# Supplementary Note: Substitutions in a Nanobody Against an ATP-Binding Cassette Domain

The target was an ATP-binding cassette domain-containing protein from unclassified *Mesorhizobium*, and the binder was a nanobody.

Target sequence: MVGRDIADLFKRESRPSGENLLEIKGLTTERITGIDLSVRKGEVLGIAGLMGAGRSELAKAIVGYDRRLGGTVSMNGIPVPPDSPHAAIVAGIGFAPEDRKHEALLMFRSILDNAALCVADRTSSFGLFSRRKALDVVSPLAAKMAIKAPDLDVPVAKLSGGNQQKVVLARWLARQPMLLILDEPTRGIDIGAKADIYRLIEELAAGGIGLILISSEMPELIGLADRVLVMAEGRITAELNRPHIDETSILRHAMPRAALQREGLAP

Starting nanobody sequence: EVQLVESGGGLVQAGGSLGLSCSASGLISLILIMGWYRQAPGKQREFVARILNGGNTDYADTVKGRFTISRDNAKNTVYLQMNSLKPEDTAVYYCSSKQLFDPPYWGQGTLVTVSS

Co-folded model of the target and the binder:
């Protein structure tokens, strides 16, 4: 374990107010209902909730993987067409899903192959993959993110969970996103490797990139988020702003109504 | 290693306009912030304008309303449109770039001279 105190890893500075980047009004799918939210440029918006609350479904609806039944998604005031992951990518939205091994990574392919996926149009010549072009795009990012491997030809399956996550992130950063949605980005990652991901989140936000952080780890949300939206049963149940982001408030609004009454936490 | 190359400097009459550009090249990972600074003879380098990856802009009070910064992320290029120029705007203008986890990089500068 790295010798650092976890509280030092969550160094928070007051950020200037930014312009709105993402605006969502009435977003509805089969699993989420009437979602309203916004993300400012350089803001870290946390999404809290219990399993089954709809957090991952919200992310997938924004990026066009799930069918939009209603509402609007806009980036910089420009509507993002529904049901099109390509439209979300063009709008500048990147997405690191919860299950990186099954939803993001080609486990038996190299670091280079995995990191270059979202820039294939820039790394091909006459429809053929160019290793040299892929190296030019990926190598600087891999170096800056300190991906620990002997070289970029190492299969991703051989990497630690922390380095696997860095590969997913490098893939999206290669496209220079305006918004990055991170679904449980530190799940299955040791405390030392988590510090690198936290530092990256802080650096990206300071550089004006908007972030949506979905996490079941309360310390991450409390430490990193500028605001927290709490979800339950496919709906937003609360918005918590600093300095009032705390575990008790998150849990109160995350629990189903019936469970709250059994626990004596609601009238 | 990153290189920044400015262009567009020159001589202009007071009240005129001038456009500067700056392109980043080399081993570019992710450019988070691009900006402009200037240094007049005998003075320290001062902030002029910056633009973040997400499009947020910030300006020195002395140039607000007259200067406009913009960037083209696909070209790794930043632009400074300078309108209503004054003799006090005479300076060497430097481009700056902040990349992920790097200290800032600087260009060689381009001279802007505003004559009365």
């Amino acid at each position: 374990m790295v010798g650092r105190d976890i509280a030092d890893l969550f160094k928070r500075e007051s950020r200037p107010s930014g312009e709105n980047l993402l605006e969502i009004k009435g977003l509805t799918t089969e699993r989420i209902t009437g979602i309203d939210l916004s993300v400012r440029k350089g803001e870290v918006l946390g999404i809290a909730g219990l399993m089954g609350a709809g957090r991952s479904e919200l992310a997938k609806a924004i990026v066009g993987y799930d069918r939009r039944l209603g509402g609007t998604v806009s980036m910089n005031g420009i509507p993002v067409p529904p049901d099109s992951p390509h439209a979300a990518i063009v709008a500048g939205i990147g997405f690191a899903p919860e299950d990186r091994k099954h939803e993001a990574l080609l486990m038996f392919r190299s670091i280079l192959d995995n990191a270059a996926l979202c820039v294939a149009d820039r790394t091909s010549s006459f429809g053929l993959f160019s290793r040299r072009k892929a190296l030019d795009v990926v190598s600087p990012l891999a170096a800056k993110m300190a991906i620990k491997a002997p070289d970029l030809d190492v299969p991703v399956a051989k990497l630690s969970g922390g380095n696997q996550q860095k590969v997913v992130l490098a893939r999206w950063l290669a496209r220079q996103p305006m918004l990055l949605i991170l679904d449980e980005p530190t799940r299955g990652i040791d405390i030392g490797a988590k510090a690198d991901i936290y530092r990256l989140i802080e650096e990206l936000a300071a550089g004006g990139i908007g972030l949506i952080l979905i996490s079941s780890e309360m310390p991450e949300l409390i430490g990193l988020a500028d605001r927290v939206l709490v979800m339950a049963e496919g709906r937003i149940t609360a918005e918590l702003n600093r300095p009032h982001i705390d575990e008790t408030s998150i849990l109160r609004h995350a629990m189903p109504r019936a469970a709250l009454q059994r626990e004596g936490l609601a009238p | 290693e990153v290189q920044l190359v400015e262009s567009g400097g020159g001589l202009v009459q007071a009240g005129g306009s001038l456009g500067l550009s700056c392109s980043a090249s080399g081993l570019i990972s992710l450019i988070l912030i691009m900006g402009w600074y200037r240094q007049a003879p005998g003075k320290q380098r001062e902030f002029v304008a910056r633009i973040l990856n997400g499009g947020n802009t910030d300006y020195a009070d002395t140039v607000k309303g007259r200067f406009t910064i913009s960037r083209d992320n696909a070209k790794n290029t930043v632009y400074l449109q300078m309108n209503s120029l004054k003799p006090e705007d005479t300076a060497v203008y430097y481009c700056s770039s902040k990349q992920l986890f790097d200290p800032p990089y600087w260009g060689q500068g381009t001279l802007v001279t505003v004559s009365s």

Numbering is sequential along each chain as shown, not an antibody scheme. Structures and binding outcomes alike were computed, never measured: each verdict is a prediction resting on a scored model of the interface.

The modeled site on the target combined nonpolar side chains (Leu9, Phe10, Pro140, Leu141, Leu200), charged ones (Lys41, Lys144, Glu203) and the backbone around Gly207 and Gly208. In the starting nanobody, Ser29 and Leu30 of CDR1 lay against Pro140, Leu141 and Gln176 of the target. In CDR2, Leu52 packed on Gly207 and Gly208, and Asn53 paired with Gly207, backbone to backbone. In CDR3, Lys98 formed a salt bridge with Glu203 and Asp102 another with Lys144, while Leu100 and Phe101 covered Leu200. This nanobody was the first template; each variant was compared with the template of its moment.

## 1. Asparagine in place of Ile28, proline in place of Leu32, arginine in place of Lys98

Predicted binding strength for the variant with asparagine in place of Ile28, proline in place of Leu32 (both CDR1) and arginine in place of Lys98 (CDR3) seemed far lower than for the template, which was kept. In the template, Ile28 made only slight contact with target Pro140, Leu32 packed on Gly207, and Lys98 paired with Glu203. The variant gave no reliable model, so its new contacts are unknown. Arginine keeps the positive charge, so lost charge is an unlikely cause; the three substitutions cannot be separated.

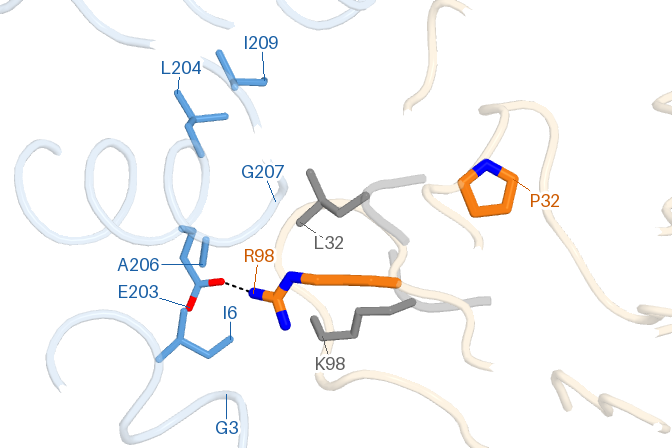
Close-up of arginine in place of Lys98 and proline in place of Leu32, with the old side chains gray, the new ones orange and target residues, including Glu203 and Gly207, blue. Only one of the repeated predictions is pictured each time, with dashes for its possible hydrogen bonds; the text counts only contacts that most of the models share.

## 2. Leucine in place of Ile33

Predicted affinity for the variant with leucine in place of Ile33, in CDR1, stayed about the same, and the template was retained. Ile33 had no steady contact with the target, whereas Leu33 packed on Phe10 and Gly207. Nearby, binder Ser29 exchanged Leu141 for Lys144. The two side chains are similar in size and equally nonpolar, which may be why little changed.

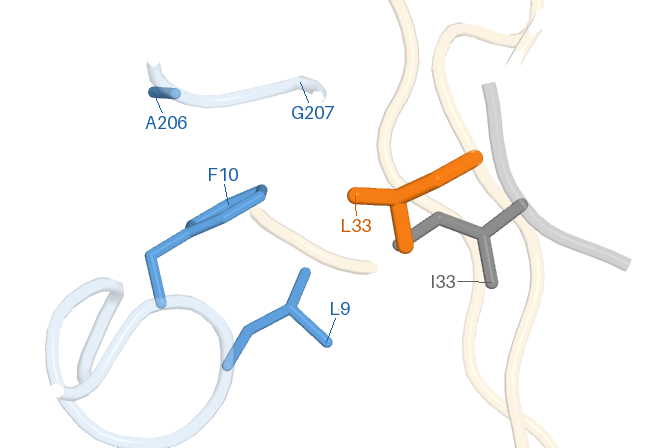
Close-up of leucine in place of Ile33, near target residues Leu9, Phe10, Ala206 and Gly207.

## 3. Glutamine in place of Ser29

One would expect the variant with glutamine in place of Ser29, in CDR1, to bind the target more tightly than the template. Gln29 was carried forward. Ser29 had packed on Pro140 and Leu141; Gln29 kept both, added Lys144, and formed a hydrogen bond with that lysine. Its backbone also bonded to Gln176. Elsewhere, binder Tyr37 gained a hydrogen bond to the backbone of Asp5, and Leu100 reached Leu173 and Leu204. A likely reason is that the longer, polar side chain could both cover the surface and satisfy Lys144.

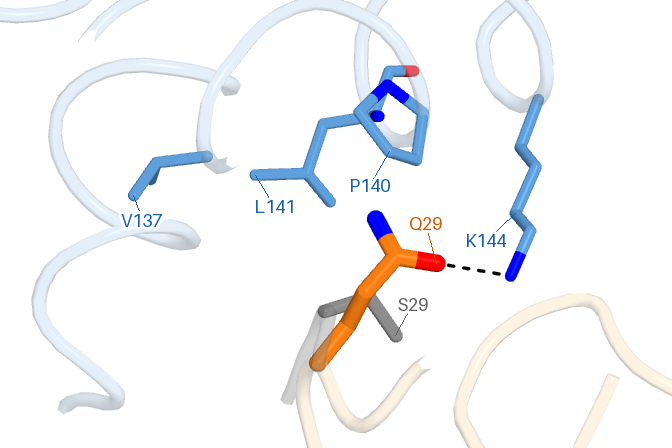
Close-up of glutamine in place of Ser29, with target residues Val137, Pro140, Leu141 and Lys144.

## 4. Serine in place of Asp58, lysine in place of Ser96, asparagine in place of Lys98

With serine in place of Asp58 (CDR2), lysine in place of Ser96 and asparagine in place of Lys98 (both CDR3), the binder was predicted to bind the target far less readily. The template stood. Asp58 had sat near the like-charged Glu13 of the target, Ser96 had only grazed Leu9 and Phe10, and Lys98 had packed on Phe10 and paired with Glu203. No reliable model emerged. Uncharged asparagine cannot replace the salt bridge to Glu203, which may have contributed, though the substitutions were not tested apart.

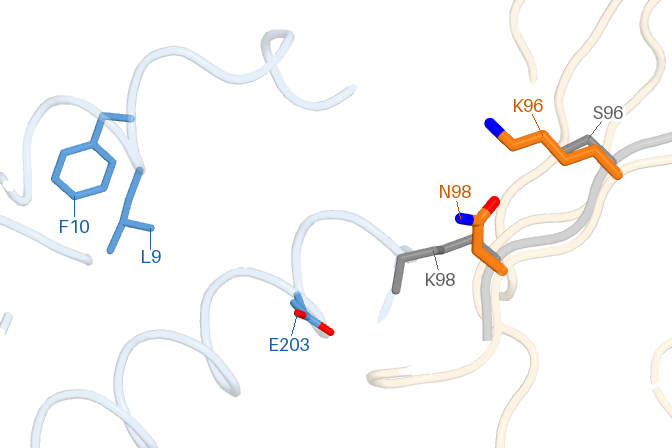
Close-up of asparagine in place of Lys98 and lysine in place of Ser96, with target residues Leu9, Phe10 and Glu203.

## 5. Leucine in place of Ile33, with Gln29 present

Predicted binding strength for the variant with leucine in place of Ile33, now beside Gln29, seemed far lower than for the template, which did not change. Ile33 had packed on Phe10; Leu33 held no steady contact. Gln29 lost its hydrogen bonds to Lys144 and Gln176, and Tyr37 lost its bond to Asp5, while Phe101 gained Glu203. The lost polar contacts probably account for some of the drop, but why so mild a substitution disturbed them is unclear.

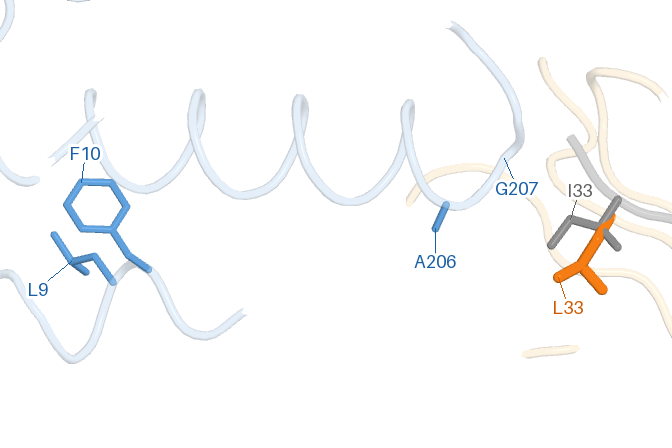
Close-up of leucine in place of Ile33 in the Gln29 template, near target residues Leu9, Phe10, Ala206 and Gly207.

## 6. Asparagine in place of Gly54

Predicted affinity for the variant with asparagine in place of Gly54, in CDR2, went down, and the template was kept. The backbone of Gly54 had bonded to Lys41. Asn54 instead packed on Met178, and its side chain bonded to the backbone of Gly208. The whole pose shifted: Gln29 lost its bond to Lys144, Leu32 left Glu203 and Ile33 left Phe10. The new local contacts seemingly did not repay those losses.

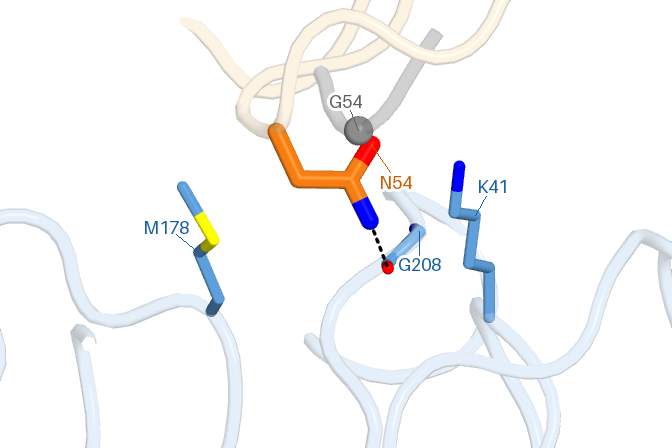
Close-up of asparagine in place of Gly54, with target residues Lys41, Met178 and Gly208.

## 7. Valine in place of Leu30

One would expect the variant with valine in place of Leu30, in CDR1, to bind the target much more weakly than the template, which remained in use. Leu30 had packed on Gln176; Val30 packed on Leu173 instead. Leu100 lost Leu173 and Leu204, and Gln29 again lost its hydrogen bond to Lys144, although Phe101 gained Glu203 and Asp102 packed on Lys144. Valine is smaller, and probably filled this part of the site less well.

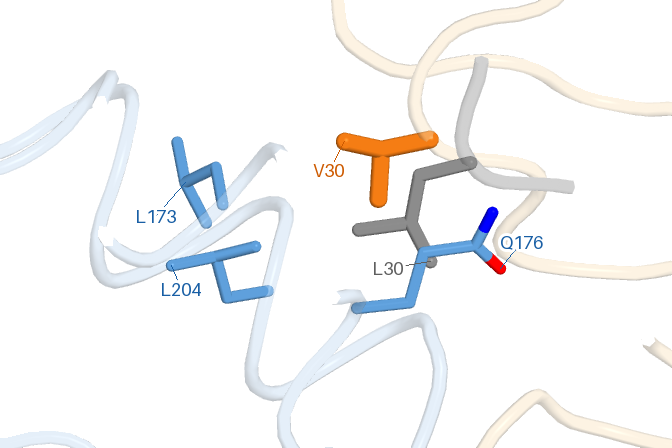
Close-up of valine in place of Leu30, with target residues Leu173, Gln176 and Leu204.

## 8. Glutamate in place of Asn56

With glutamate in place of Asn56, in CDR2, the binder was predicted to bind the target less readily, so the template stayed. Asn56 had made only slight contact with Lys41. Glu56 formed a hydrogen bond with Ser17 and packed on Gly18, while binder Pro104 lost its contact with Ile6. The contacts do not clearly explain the decline.

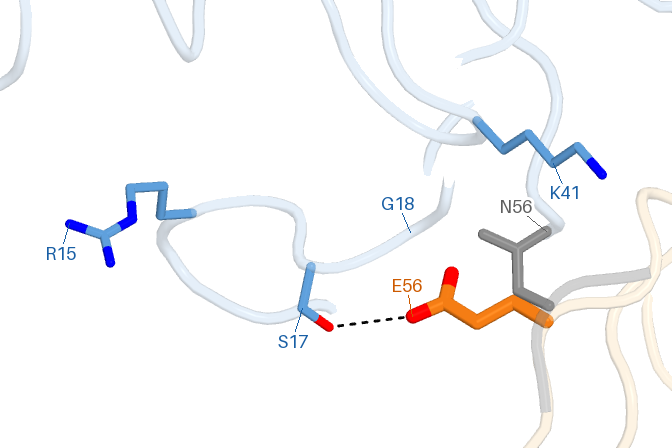
Close-up of glutamate in place of Asn56, with target residues Arg15, Ser17, Gly18 and Lys41.

## 9. Leucine in place of Phe101

Predicted binding strength for the variant with leucine in place of Phe101, in CDR3, seemed about level with the template, and the substitution was not adopted. Both side chains packed on Lys144, Met145 and Leu200, and both residues kept a backbone hydrogen bond to Glu203. Leu32 gained Leu204, while Asn53 lost Ile209 and Leu100 lost Glu203. Either nonpolar side chain appears to suit this surface.

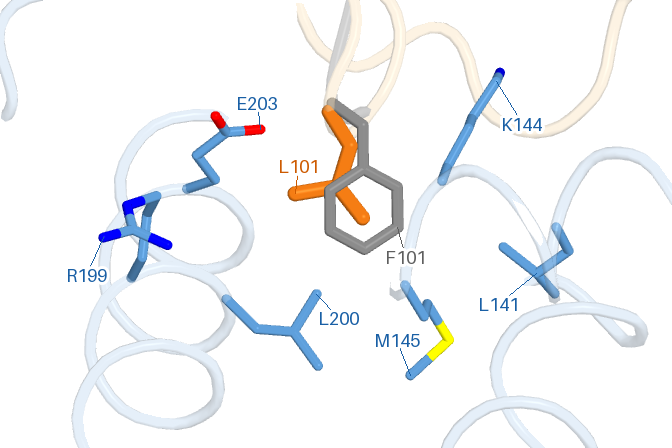
Close-up of leucine in place of Phe101, with target residues Lys144, Met145, Leu200 and Glu203.

## 10. Aspartate in place of Leu52, asparagine in place of Gly54

Predicted affinity for the variant with aspartate in place of Leu52 and asparagine in place of Gly54, both in CDR2, went down, leaving the template as it was. Asp52 still packed on Gly207 and Gly208. Asn54 kept the backbone bond to Lys41 and added packing on Met178 and side-chain hydrogen bonds to the backbone of Met178 and Gly208. Yet Ile33 lost Phe10, Arg50 lost its bond to the backbone of Leu9, and Pro104 lost Ile6. Those distant losses may have outweighed the local gains.

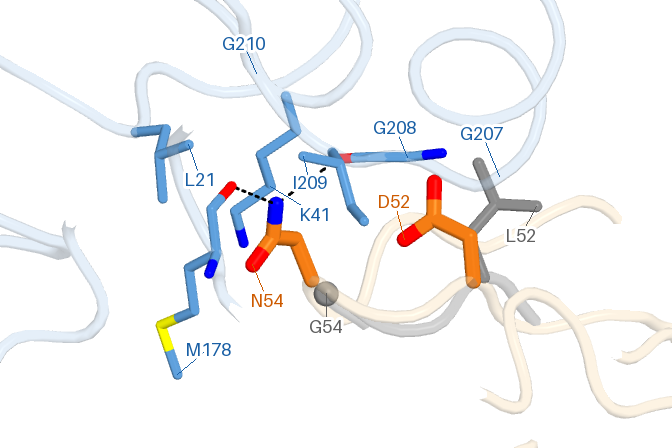
Close-up of asparagine in place of Gly54 and aspartate in place of Leu52, with target residues Lys41, Met178, Gly207 and Gly208.

## 11. Phenylalanine in place of Gln29, methionine in place of Leu52, glutamine in place of Asn56

One would expect the variant with phenylalanine in place of Gln29 (CDR1), and methionine in place of Leu52 and glutamine in place of Asn56 (both CDR2), to bind the target more weakly than the template, which was retained. Phe29 kept the packing on Pro140, Leu141 and Lys144 but not the side-chain bond to Lys144. Met52 packed as Leu52 had. Gln56 packed on Lys41 and bonded to the backbone of Gly208. Asn53, however, lost its backbone pairing with Gly207. The lost hydrogen bonds may have mattered, but no single substitution can be blamed.

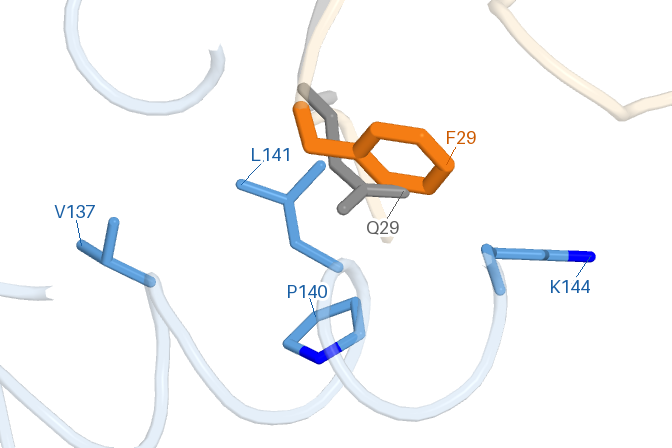
Close-up of phenylalanine in place of Gln29, with target residues Val137, Pro140, Leu141 and Lys144.

## 12. Leucine in place of Arg50, serine in place of Asp102

With leucine in place of Arg50 (CDR2) and serine in place of Asp102 (CDR3), the binder was predicted to bind the target far less readily, and the template held. Arg50 had bonded to the backbone of Leu9 and Lys11, and Asp102 had formed a salt bridge with Lys144. No reliable model was obtained. Leucine cannot form the hydrogen bonds of arginine, and serine has no charge to offer Lys144; losing both anchors is a plausible cause, with their shares unresolved.

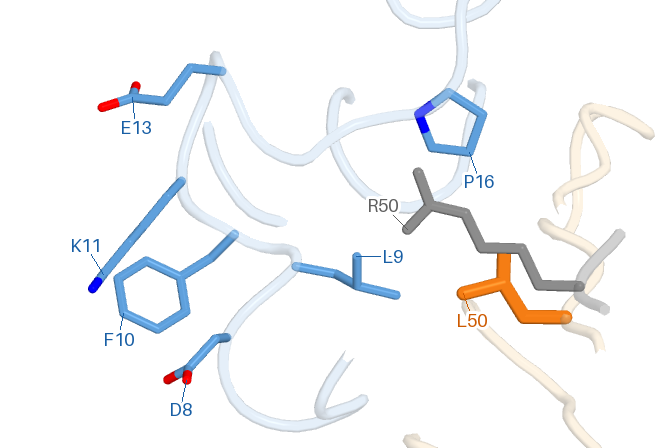
Close-up of leucine in place of Arg50, with target residues Asp8, Leu9, Phe10 and Lys11.

## 13. Valine in place of Gln29, phenylalanine in place of Asn53

Predicted binding strength for the variant with valine in place of Gln29 (CDR1) and phenylalanine in place of Asn53 (CDR2) seemed higher than for the template, and both substitutions were carried forward. Val29 kept the packing on Pro140, Leu141 and Lys144 and the backbone bond to Gln176, giving up only the side-chain bond to Lys144. Phe53 kept the backbone pairing with Gly207 and packed on Gln176, Met178 and Ile209, where Asn53 had touched only Ile209. Leu100 lost Leu173 and Leu204. The larger nonpolar surface of Phe53 may have helped, but the pair was not tested separately.

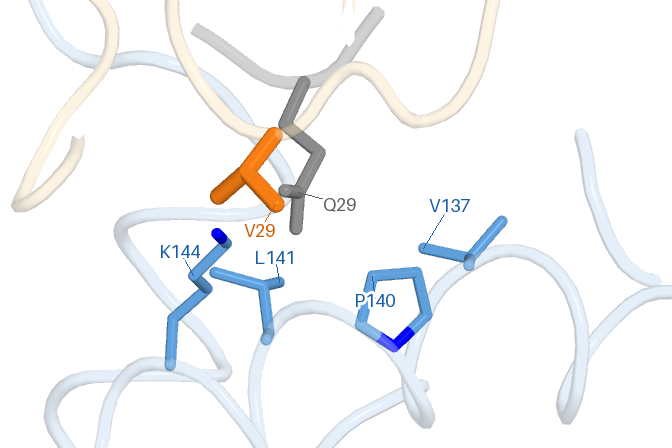
Close-up of valine in place of Gln29, with target residues Val137, Pro140, Leu141 and Lys144.

## 14. Leucine in place of Ile33, with Val29 and Phe53 present

Predicted affinity for the variant with leucine in place of Ile33, now beside Val29 and Phe53, stayed about the same, and the template was kept. Ile33 had only brushed Ala206, while Leu33 packed on Phe10. That extra nonpolar contact evidently added little to the prediction.

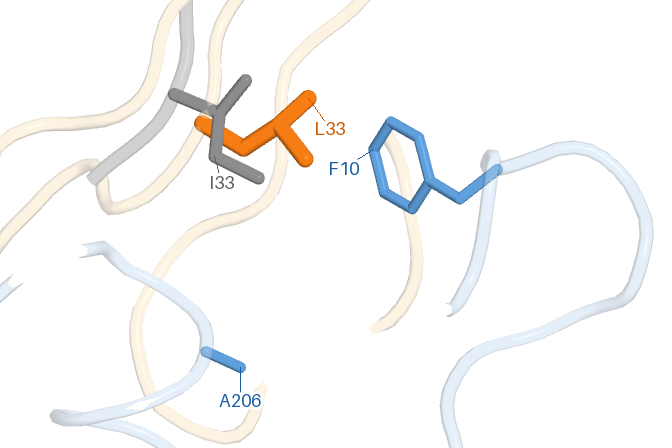
Close-up of leucine in place of Ile33 in the Val29 and Phe53 template, with target residues Phe10 and Ala206.

## 15. Aspartate in place of Leu52, asparagine in place of Gly54, leucine in place of Phe101

One would expect the variant with aspartate in place of Leu52, asparagine in place of Gly54 (both CDR2) and leucine in place of Phe101 (CDR3) to bind the target more tightly than the template, and all three were adopted. Asp52 again packed on Gly207 and Gly208. Asn54 packed on Leu21, Lys41, Met178 and Gly208, kept its backbone bond to Lys41, and formed side-chain bonds to the backbone of Met178 and Gly208. Leu101 kept Lys144, Met145 and the backbone bond to Glu203, but lost Arg199 and Leu200. Leu32 gained Leu204 and Ile209, and Ile33 gained Gly207. The added polar and nonpolar contacts probably helped together; the share of each substitution is unknown.

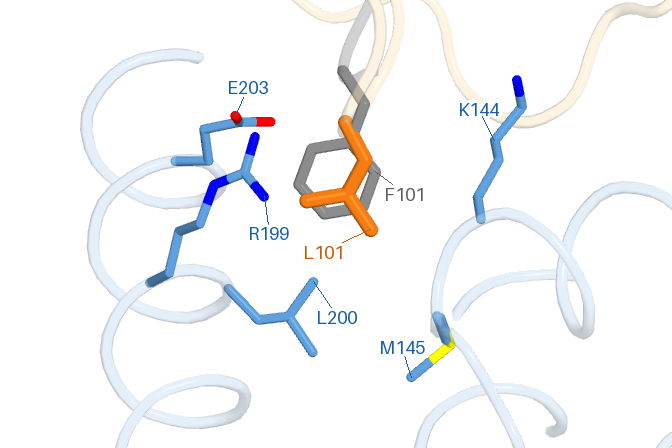
Close-up of leucine in place of Phe101 in the Val29 and Phe53 template, with target residues Lys144, Met145, Arg199, Leu200 and Glu203.

## Overall best and what the target favors

This last variant was the overall best, predicted to bind far more strongly than the starting nanobody. It carried Val29, Asp52, Phe53, Asn54 and Leu101.

Best nanobody sequence: EVQLVESGGGLVQAGGSLGLSCSASGLIVLILIMGWYRQAPGKQREFVARIDFNGNTDYADTVKGRFTISRDNAKNTVYLQMNSLKPEDTAVYYCSSKQLLDPPYWGQGTLVTVSS

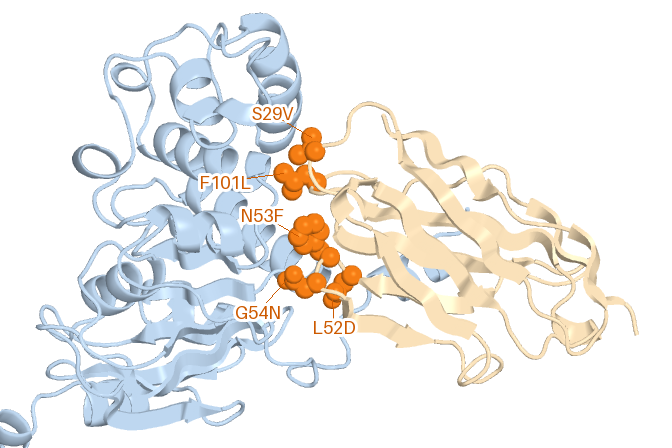
The whole complex, with the target pale blue, the binder pale orange and the side chains that differ from the starting nanobody shown as orange spheres.

The predictions favored a CDR1 that covers Pro140, Leu141 and Lys144 of the target. At position 29, glutamine improved on serine by itself, and valine served well alongside Phe53. Position 30 favored leucine over the smaller valine. At position 33, leucine never improved on isoleucine and once did much worse, so isoleucine was the safer choice.

In CDR2, a large nonpolar side chain at position 53 appeared to suit Met178 and Ile209, though it was tested only with Val29. Asn54 depended on its surroundings: it did worse alone and with Asp52, yet belonged to the best design once Val29, Phe53 and Leu101 were also present. Glutamate at position 56 is best avoided.

The charged anchors deserve caution. Lys98 facing Glu203, Asp102 facing Lys144, and Arg50 at the backbone near Leu9 all persisted in the best design, and every variant that altered one fell far behind, though always with other substitutions alongside. Position 101 accepted phenylalanine or leucine. Overall, the predictions favored keeping these charges paired and adding nonpolar cover around them.